User: The target is a helix-turn-helix domain-containing protein from Halodesulfovibrio, possibly just one domain of it, and the binder is an antibody Fv.

Target: MSVSVTLTVKDVSAALGVRVEVVRKLIRKGELRASNIGSAAKPMYRIRQAALEKFLDEREVLGTEG

Starting design: VH: QVQLQESGPGLVKPSETLSLTCTVSGGSISSSNYAWGWIRQPPGKGLEWIGSILYSGTTYYNPSLKSRVTISVDTSKNQFSLKMNSMTAADTAVYYCARIFAPLDDSGRRTPGVILQYWGQGTLVTVSS VL: QSALTQPPSVSGAPGQRVAISCTGSSANIGKGSTAHWYQQLPRTAPKLLIYGNKIRRSGVPDRFSGSQSGTSASLVITGLQPEDEADYFCQSEDRSLGALVFGTGTKVTVL

Folding the sequences together gives this model.
Amino acid sequence: MSVSVTLTVKDVSAALGVRVEVVRKLIRKGELRASNIGSAAKPMYRIRQAALEKFLDEREVLGTEG
Amino acid sequence: QVQLQESGPGLVKPSETLSLTCTVSGGSISSSNYAWGWIRQPPGKGLEWIGSILYSGTTYYNPSLKSRVTISVDTSKNQFSLKMNSMTAADTAVYYCARIFAPLDDSGRRTPGVILQYWGQGTLVTVSS
Amino acid sequence: QSALTQPPSVSGAPGQRVAISCTGSSANIGKGSTAHWYQQLPRTAPKLLIYGNKIRRSGVPDRFSGSQSGTSASLVITGLQPEDEADYFCQSEDRSLGALVFGTGTKVTVL
């Protein structure tokens, strides 16, 4: 079993060159899959690298507004 | 998977207008997360971003080229296009289209894009009499 | 500003390590702007290799690595293979221009 790389909101923010709040909005909208290891009031998001890759390569969201 | 294909004439006379089209398949051009861009590469030389367009019609242009460039989108045909006026020999290059990840900026507006994820195969455009 | 600066060429024997620098300014590398790297094999389109300074795109071998320090980025290839012979370009967003900028390009030769 290989260990997947896990990124924080800060890691993704730095990697994509966007502010952390932009990354949090992507997560809240369901556009970037993440696990919350904190509480609903104080989220601590963790993003697997595979989820980031899927977001970048497969974020064609035609049907989600229906 | 998303594929991009450039089409248009390979030869353009000096002072005339280049017109290229990029056809997108395997995905929709009508996506809020991406910009659609044109990049060129003179033979044996480096890459230059020409400009980008959002499916809404918003455009972004390289400041050095913006006076002679127009990029447009036709969402019904899943295509976007480049027109470049006043071509000279210095404009001879391979022209690529690309899908670009386009995050929101601090004001909530979509950017011209940052990561060129998928590229077309490129089309050589020669400017010659 | 214009292009990011890269050495025109680097070379190494199979199995060796080569490094490619990408030098910019505070407007285009660092301070919220990150470098991305593209590999261009002969007569082909560029392909995304590394994004966000250091994240390898799916399918890219782990002998490729990227980093950023100050206003410079670096691509390192360890265990150099003949198929790594290609042109390599860095790219970023220049925040002062609102434009995408590419590096001048580096030809990697495998001896």

How does the antibody sit?

Advisor: All structures and binding changes here are computational predictions, not observations. Numbering runs sequentially along each chain.

Heavy-chain CDR-H3 lays F101 against target L16, F55 and L56, and P103 against target V18. Heavy-chain Y34, R99 and Q117 hydrogen-bond to the backbone of target L56, near the end of a helix. The light chain meets target A14 through CDR-L1 and the Q49–D57 helix through CDR-L2 and framework Y51.

User: What does light-chain Y51E do in the first round?

Advisor: The modelled interface deteriorates sharply. The tyrosine lies against target L52, E53 and L56 and hydrogen-bonds to E53, whereas the variant has no reliable pose. Glutamate probably suits neither the leucines nor the like-charged E53.

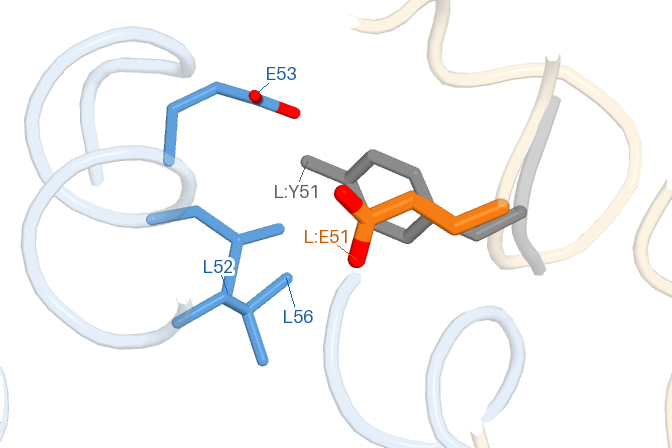
Light-chain Y51E, laid onto the parent's pose by target L52, E53 and L56, with the old side chain gray, the new orange and the target blue. Throughout, dashed lines are the polar contacts of just the one model drawn; some don't hold up in repeat predictions, and the text doesn't count them.

User: What about heavy-chain S28Y, F101N and L104Y?

Advisor: That variant is predicted to bind worse. Polar N101 keeps target L56 but loses L16 and F55, and heavy-chain Q117 loses its bond to the L56 backbone. Y28 gives up target L62 and only brushes E60, while Y104 grazes V18 instead of V22. Lost hydrophobic packing is a plausible cause, though no substitution is isolated.

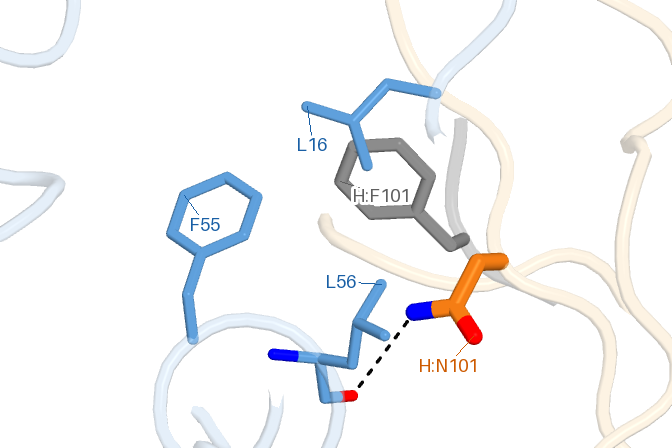
Heavy-chain F101N with target L16, F55 and L56.

User: And heavy-chain Q117M?

Advisor: Predicted binding is about the same, so the parent sequence stays. Methionine trades hydrogen bonds to target D57 and the L56 backbone for packing against L56, apparently an even exchange.

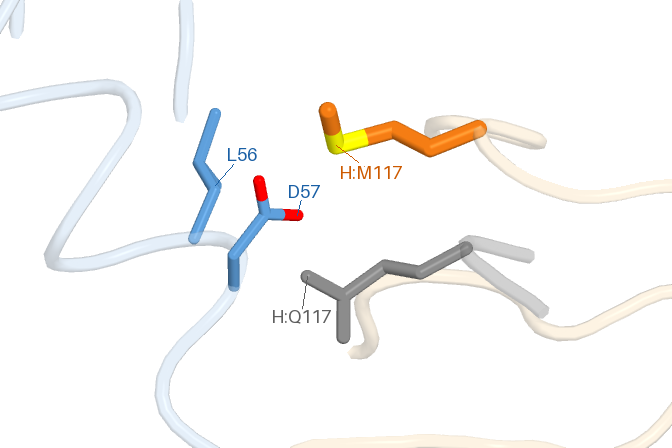
Heavy-chain Q117M with target L56 and D57.

User: How does heavy-chain V114F fare?

Advisor: It is a poorer predicted binder. This CDR-H3 valine grazes target L16, but phenylalanine finds no lasting contact, even as heavy-chain V2 and N33 reach target E60 and R59. The ring may be too bulky here.

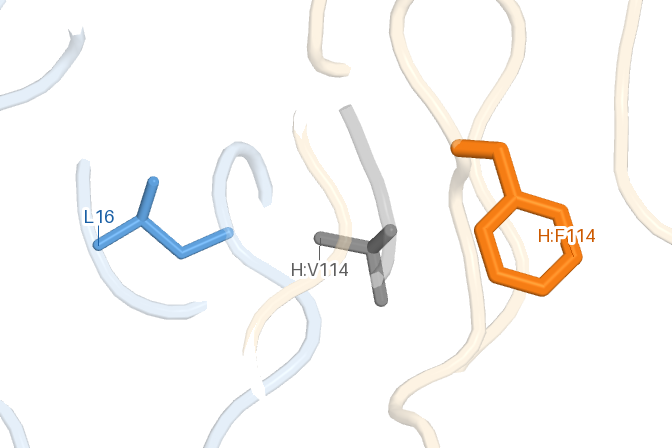
Heavy-chain V114F with target L16.

User: Suppose heavy-chain Y34F comes with V114Y?

Advisor: The modelled interface deteriorates, and the pose becomes uncertain. F34, in CDR-H1, lacks the hydroxyl available for bonding to the target L56 backbone, and position 114 again carries a large ring. Their effects cannot be separated.

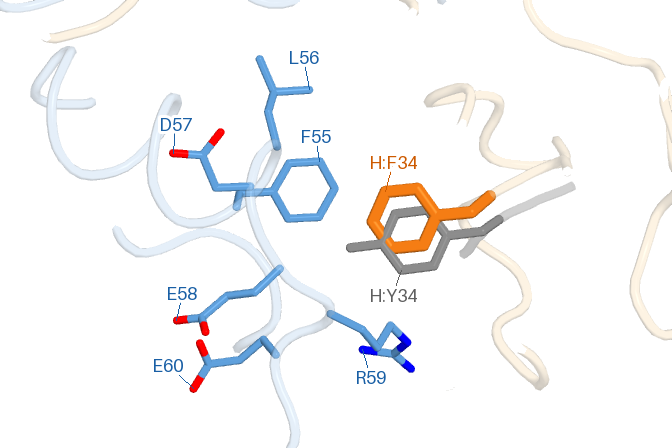
Heavy-chain Y34F with target F55 through E60.

User: What happens with light-chain G32K and Y51F?

Advisor: Predicted binding holds level, and neither is kept. F51 loses target E53 but packs against A15, L52 and L56, suggesting that the hydroxyl is dispensable. K32, in CDR-L1, loses glycine's faint contact with target G17.

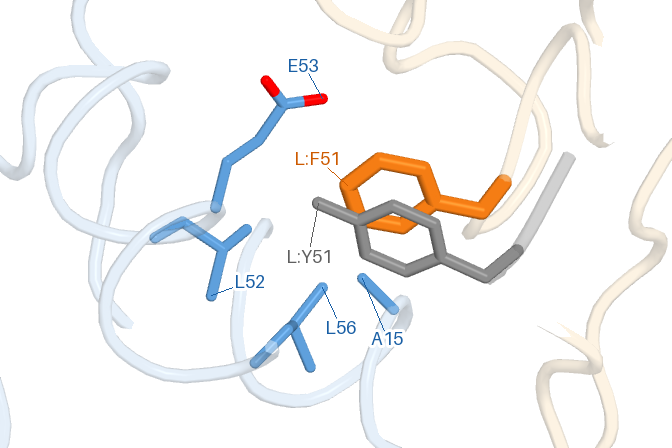
Light-chain Y51F with target A15, L52, E53 and L56.

User: And heavy-chain P103G with I115A?

Advisor: The pair is predicted to bind far worse, with no dependable pose. In the parent, P103 rests on target V18 and I115 skims L16 and L56. Both substitutions remove hydrophobic surface, and glycine may also loosen CDR-H3.

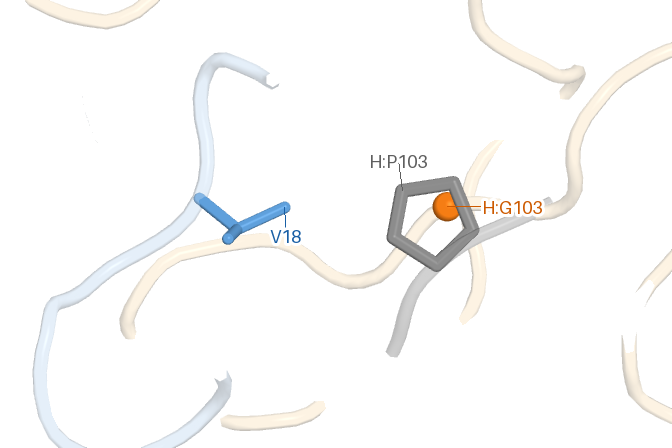
Heavy-chain P103G, laid onto the parent's pose beside target V18.

User: What comes of heavy-chain F101L with light-chain G32E and T34P?

Advisor: This is a poorer predicted binder. P34 extends threonine's contact with target A14 to A15 and G17, while E32 still only brushes G17. L101 holds target L56 but loses L16 and F55, hinting that hydrophobicity without the ring's reach is insufficient.

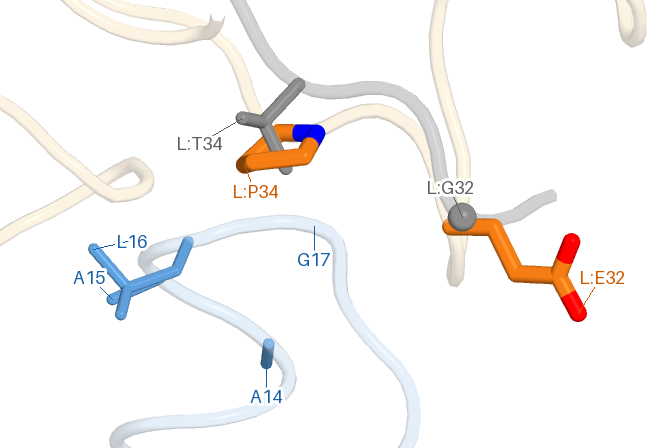
Light-chain T34P and G32E with target A14, A15, L16 and G17.

User: How about heavy-chain Y34V?

Advisor: The modelled interface is about as good as before, and the parent sequence stands. Valine gives up the bond to the target L56 backbone and the packing on R59, while heavy-chain D106 stops packing on target R19 and forms a salt bridge with K25. Tyrosine thus seems replaceable, which casts suspicion on V114Y in the earlier pair.

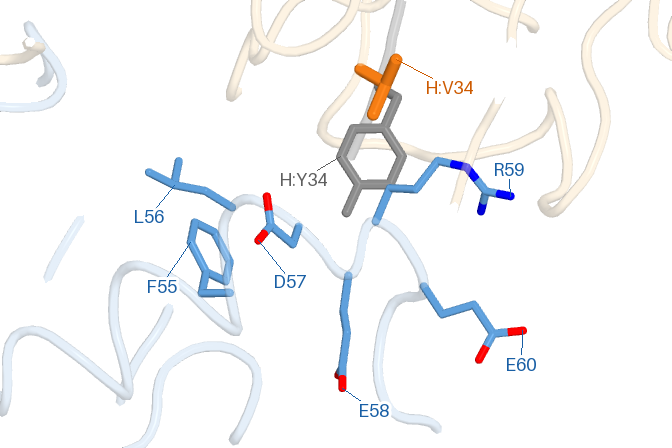
Heavy-chain Y34V with target F55 through E60.

User: And light-chain Y51L with I55L?

Advisor: Predicted binding is essentially unchanged, so these are set aside. L51 merely grazes target A15 and L56, while L55 keeps Q49 and adds L7. Position 51 seems to tolerate uncharged hydrophobic residues, although L55 could be compensating.

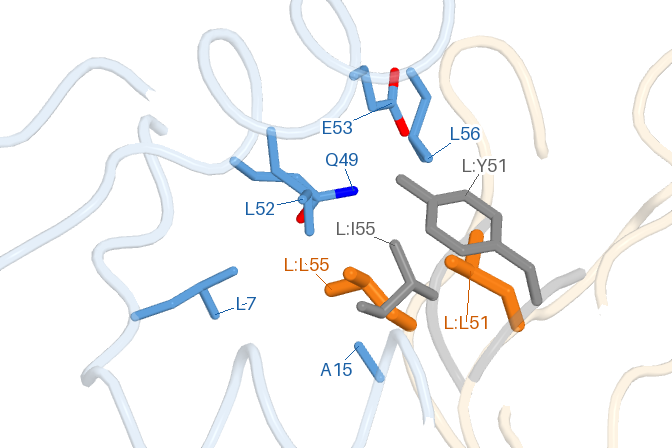
Light-chain I55L and Y51L with target L7, A15, Q49, L52, E53 and L56.

User: What does heavy-chain P103L do?

Advisor: The modelled interface improves, and this becomes the parent sequence. Both residues pack against target V18, so the contacts alone do not explain the gain. Leucine's longer side chain may fit this hydrophobic spot more snugly.

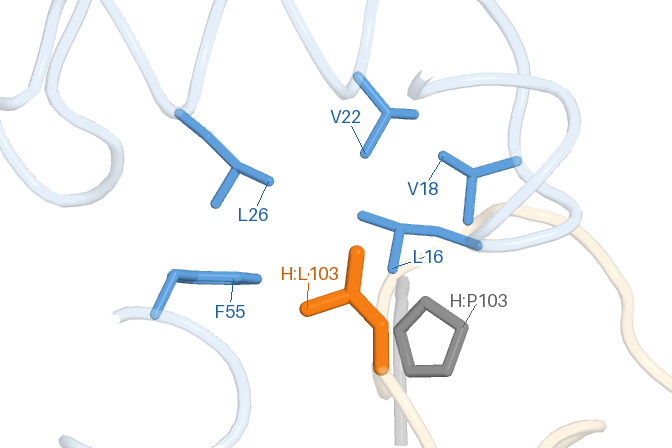
Heavy-chain P103L with target L16, V18, V22, L26 and F55.

User: What about heavy-chain S28I with light-chain K31D and G32I?

Advisor: The variant is predicted to bind better, and all three carry forward. Where glycine hardly reached target G17, I32 lies along the loop of G17, V18 and R19, although light-chain R95 loses its bond to the G17 backbone. The other two positions make no stable contact before or after. The new packing is a likely contributor, but is not tested alone.

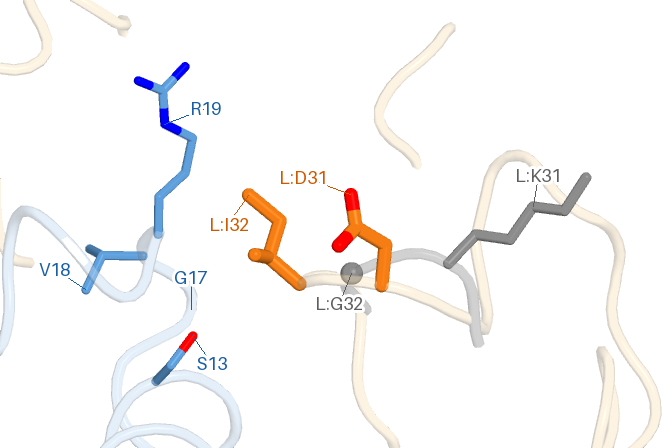
Light-chain G32I and K31D with target S13, G17, V18 and R19.

User: And heavy-chain L103G?

Advisor: It is a much poorer predicted binder. Glycine loses target V18 and only skims L16, while heavy-chain D106 switches its salt bridge from target K25 to R19. This single substitution supports the idea that position 103 needs a hydrophobic side chain.

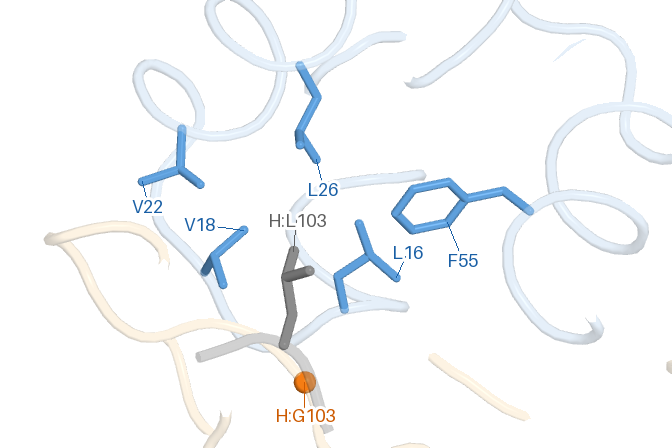
Heavy-chain L103G with target L16, V18, V22, L26 and F55.

User: How do heavy-chain F101V and light-chain I32M and T34Y fare?

Advisor: The modelled interface deteriorates greatly. V101 retains only target L56, M32 retains only R19, and Y34 still touches A14 but loses threonine's hydrogen bond to its backbone. Heavy-chain Q117 also loses its bond to the target L56 backbone. With several anchors weakened together, no one substitution takes the blame.

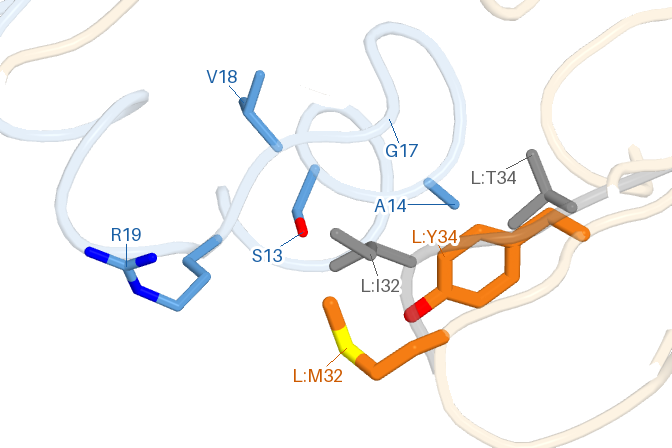
Light-chain I32M and T34Y with target S13, A14, G17, V18 and R19.

User: What about heavy-chain N33D with light-chain T34S?

Advisor: This pair is a better predicted binder, and both enter the parent sequence. Asparagine has no regular partner, but D33 packs against target R59 and forms a salt bridge with it. Nearby, heavy-chain I28 and Y34 gain hydrogen bonds to target E60 and the E58 backbone. S34 preserves threonine's packing and backbone bond at target A14. The charge pairing plausibly helps, though it is not isolated.

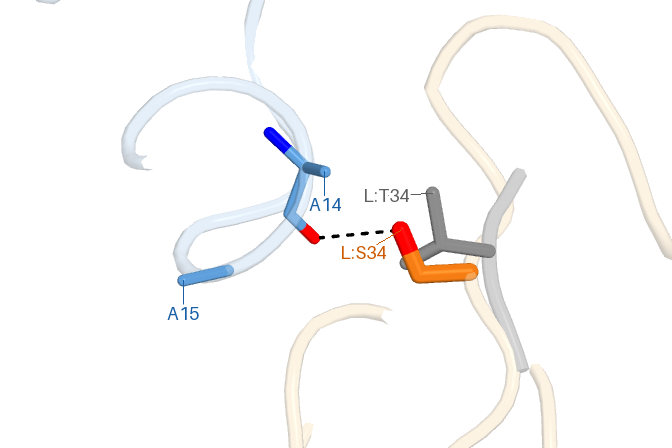
Light-chain T34S with target A14 and A15.

User: And heavy-chain I115Y?

Advisor: It is predicted to bind far worse. Like isoleucine, tyrosine only brushes target A15 and L56, but contacts shift elsewhere: heavy-chain I28 and S31 lose their hold on target R59 and E60, despite new contacts from heavy-chain Y34 and D105. The larger ring may displace the surrounding loops.

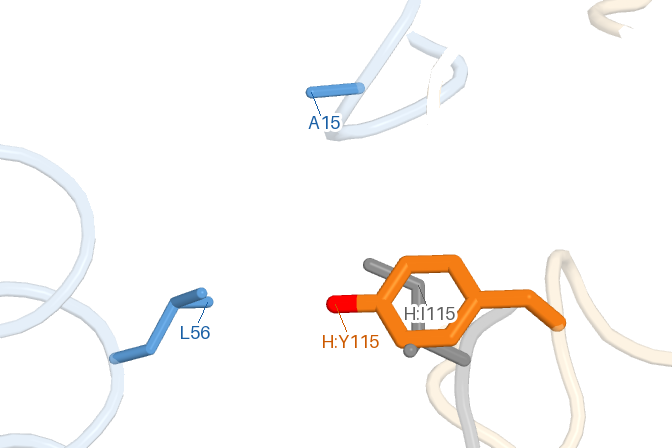
Heavy-chain I115Y with target A15 and L56.

User: Which design comes out best, and what does this target want?

Advisor: The best carries heavy-chain S28I, N33D and P103L with light-chain K31D, G32I and T34S. It has a confidently modelled pose and is predicted to bind far better than the start.

Final design: VH: QVQLQESGPGLVKPSETLSLTCTVSGGIISSSDYAWGWIRQPPGKGLEWIGSILYSGTTYYNPSLKSRVTISVDTSKNQFSLKMNSMTAADTAVYYCARIFALLDDSGRRTPGVILQYWGQGTLVTVSS VL: QSALTQPPSVSGAPGQRVAISCTGSSANIGDISSAHWYQQLPRTAPKLLIYGNKIRRSGVPDRFSGSQSGTSASLVITGLQPEDEADYFCQSEDRSLGALVFGTGTKVTVL

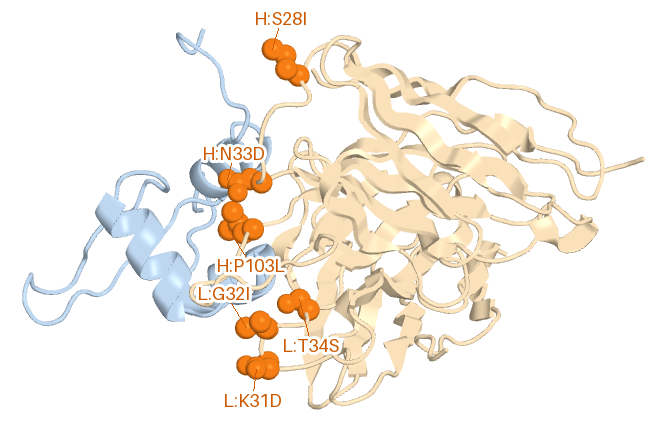
The final complex, target pale blue and binder pale orange, with side chains that differ from the start as orange spheres.

The predictions favor hydrophobic cover of target L16, V18, F55 and L56, with phenylalanine at heavy-chain 101 and leucine at 103. Light-chain 51 suits tyrosine, with phenylalanine or leucine tolerated. Around that core, the favored combinations place isoleucine at light-chain 32 along the target G17–R19 loop, a small hydroxyl residue at light-chain 34 beside A14, and aspartates at heavy-chain 33 and light-chain 31, which pair with target R59 and R19 in the final model. Heavy-chain 34 and 117 are more forgiving.

The predictions disfavor glutamate at light-chain 51, glycine at heavy-chain 103, and aromatic rings in place of heavy-chain V114 or I115. Shrinking heavy-chain F101 also looks unfavorable, though that is seen only alongside other substitutions.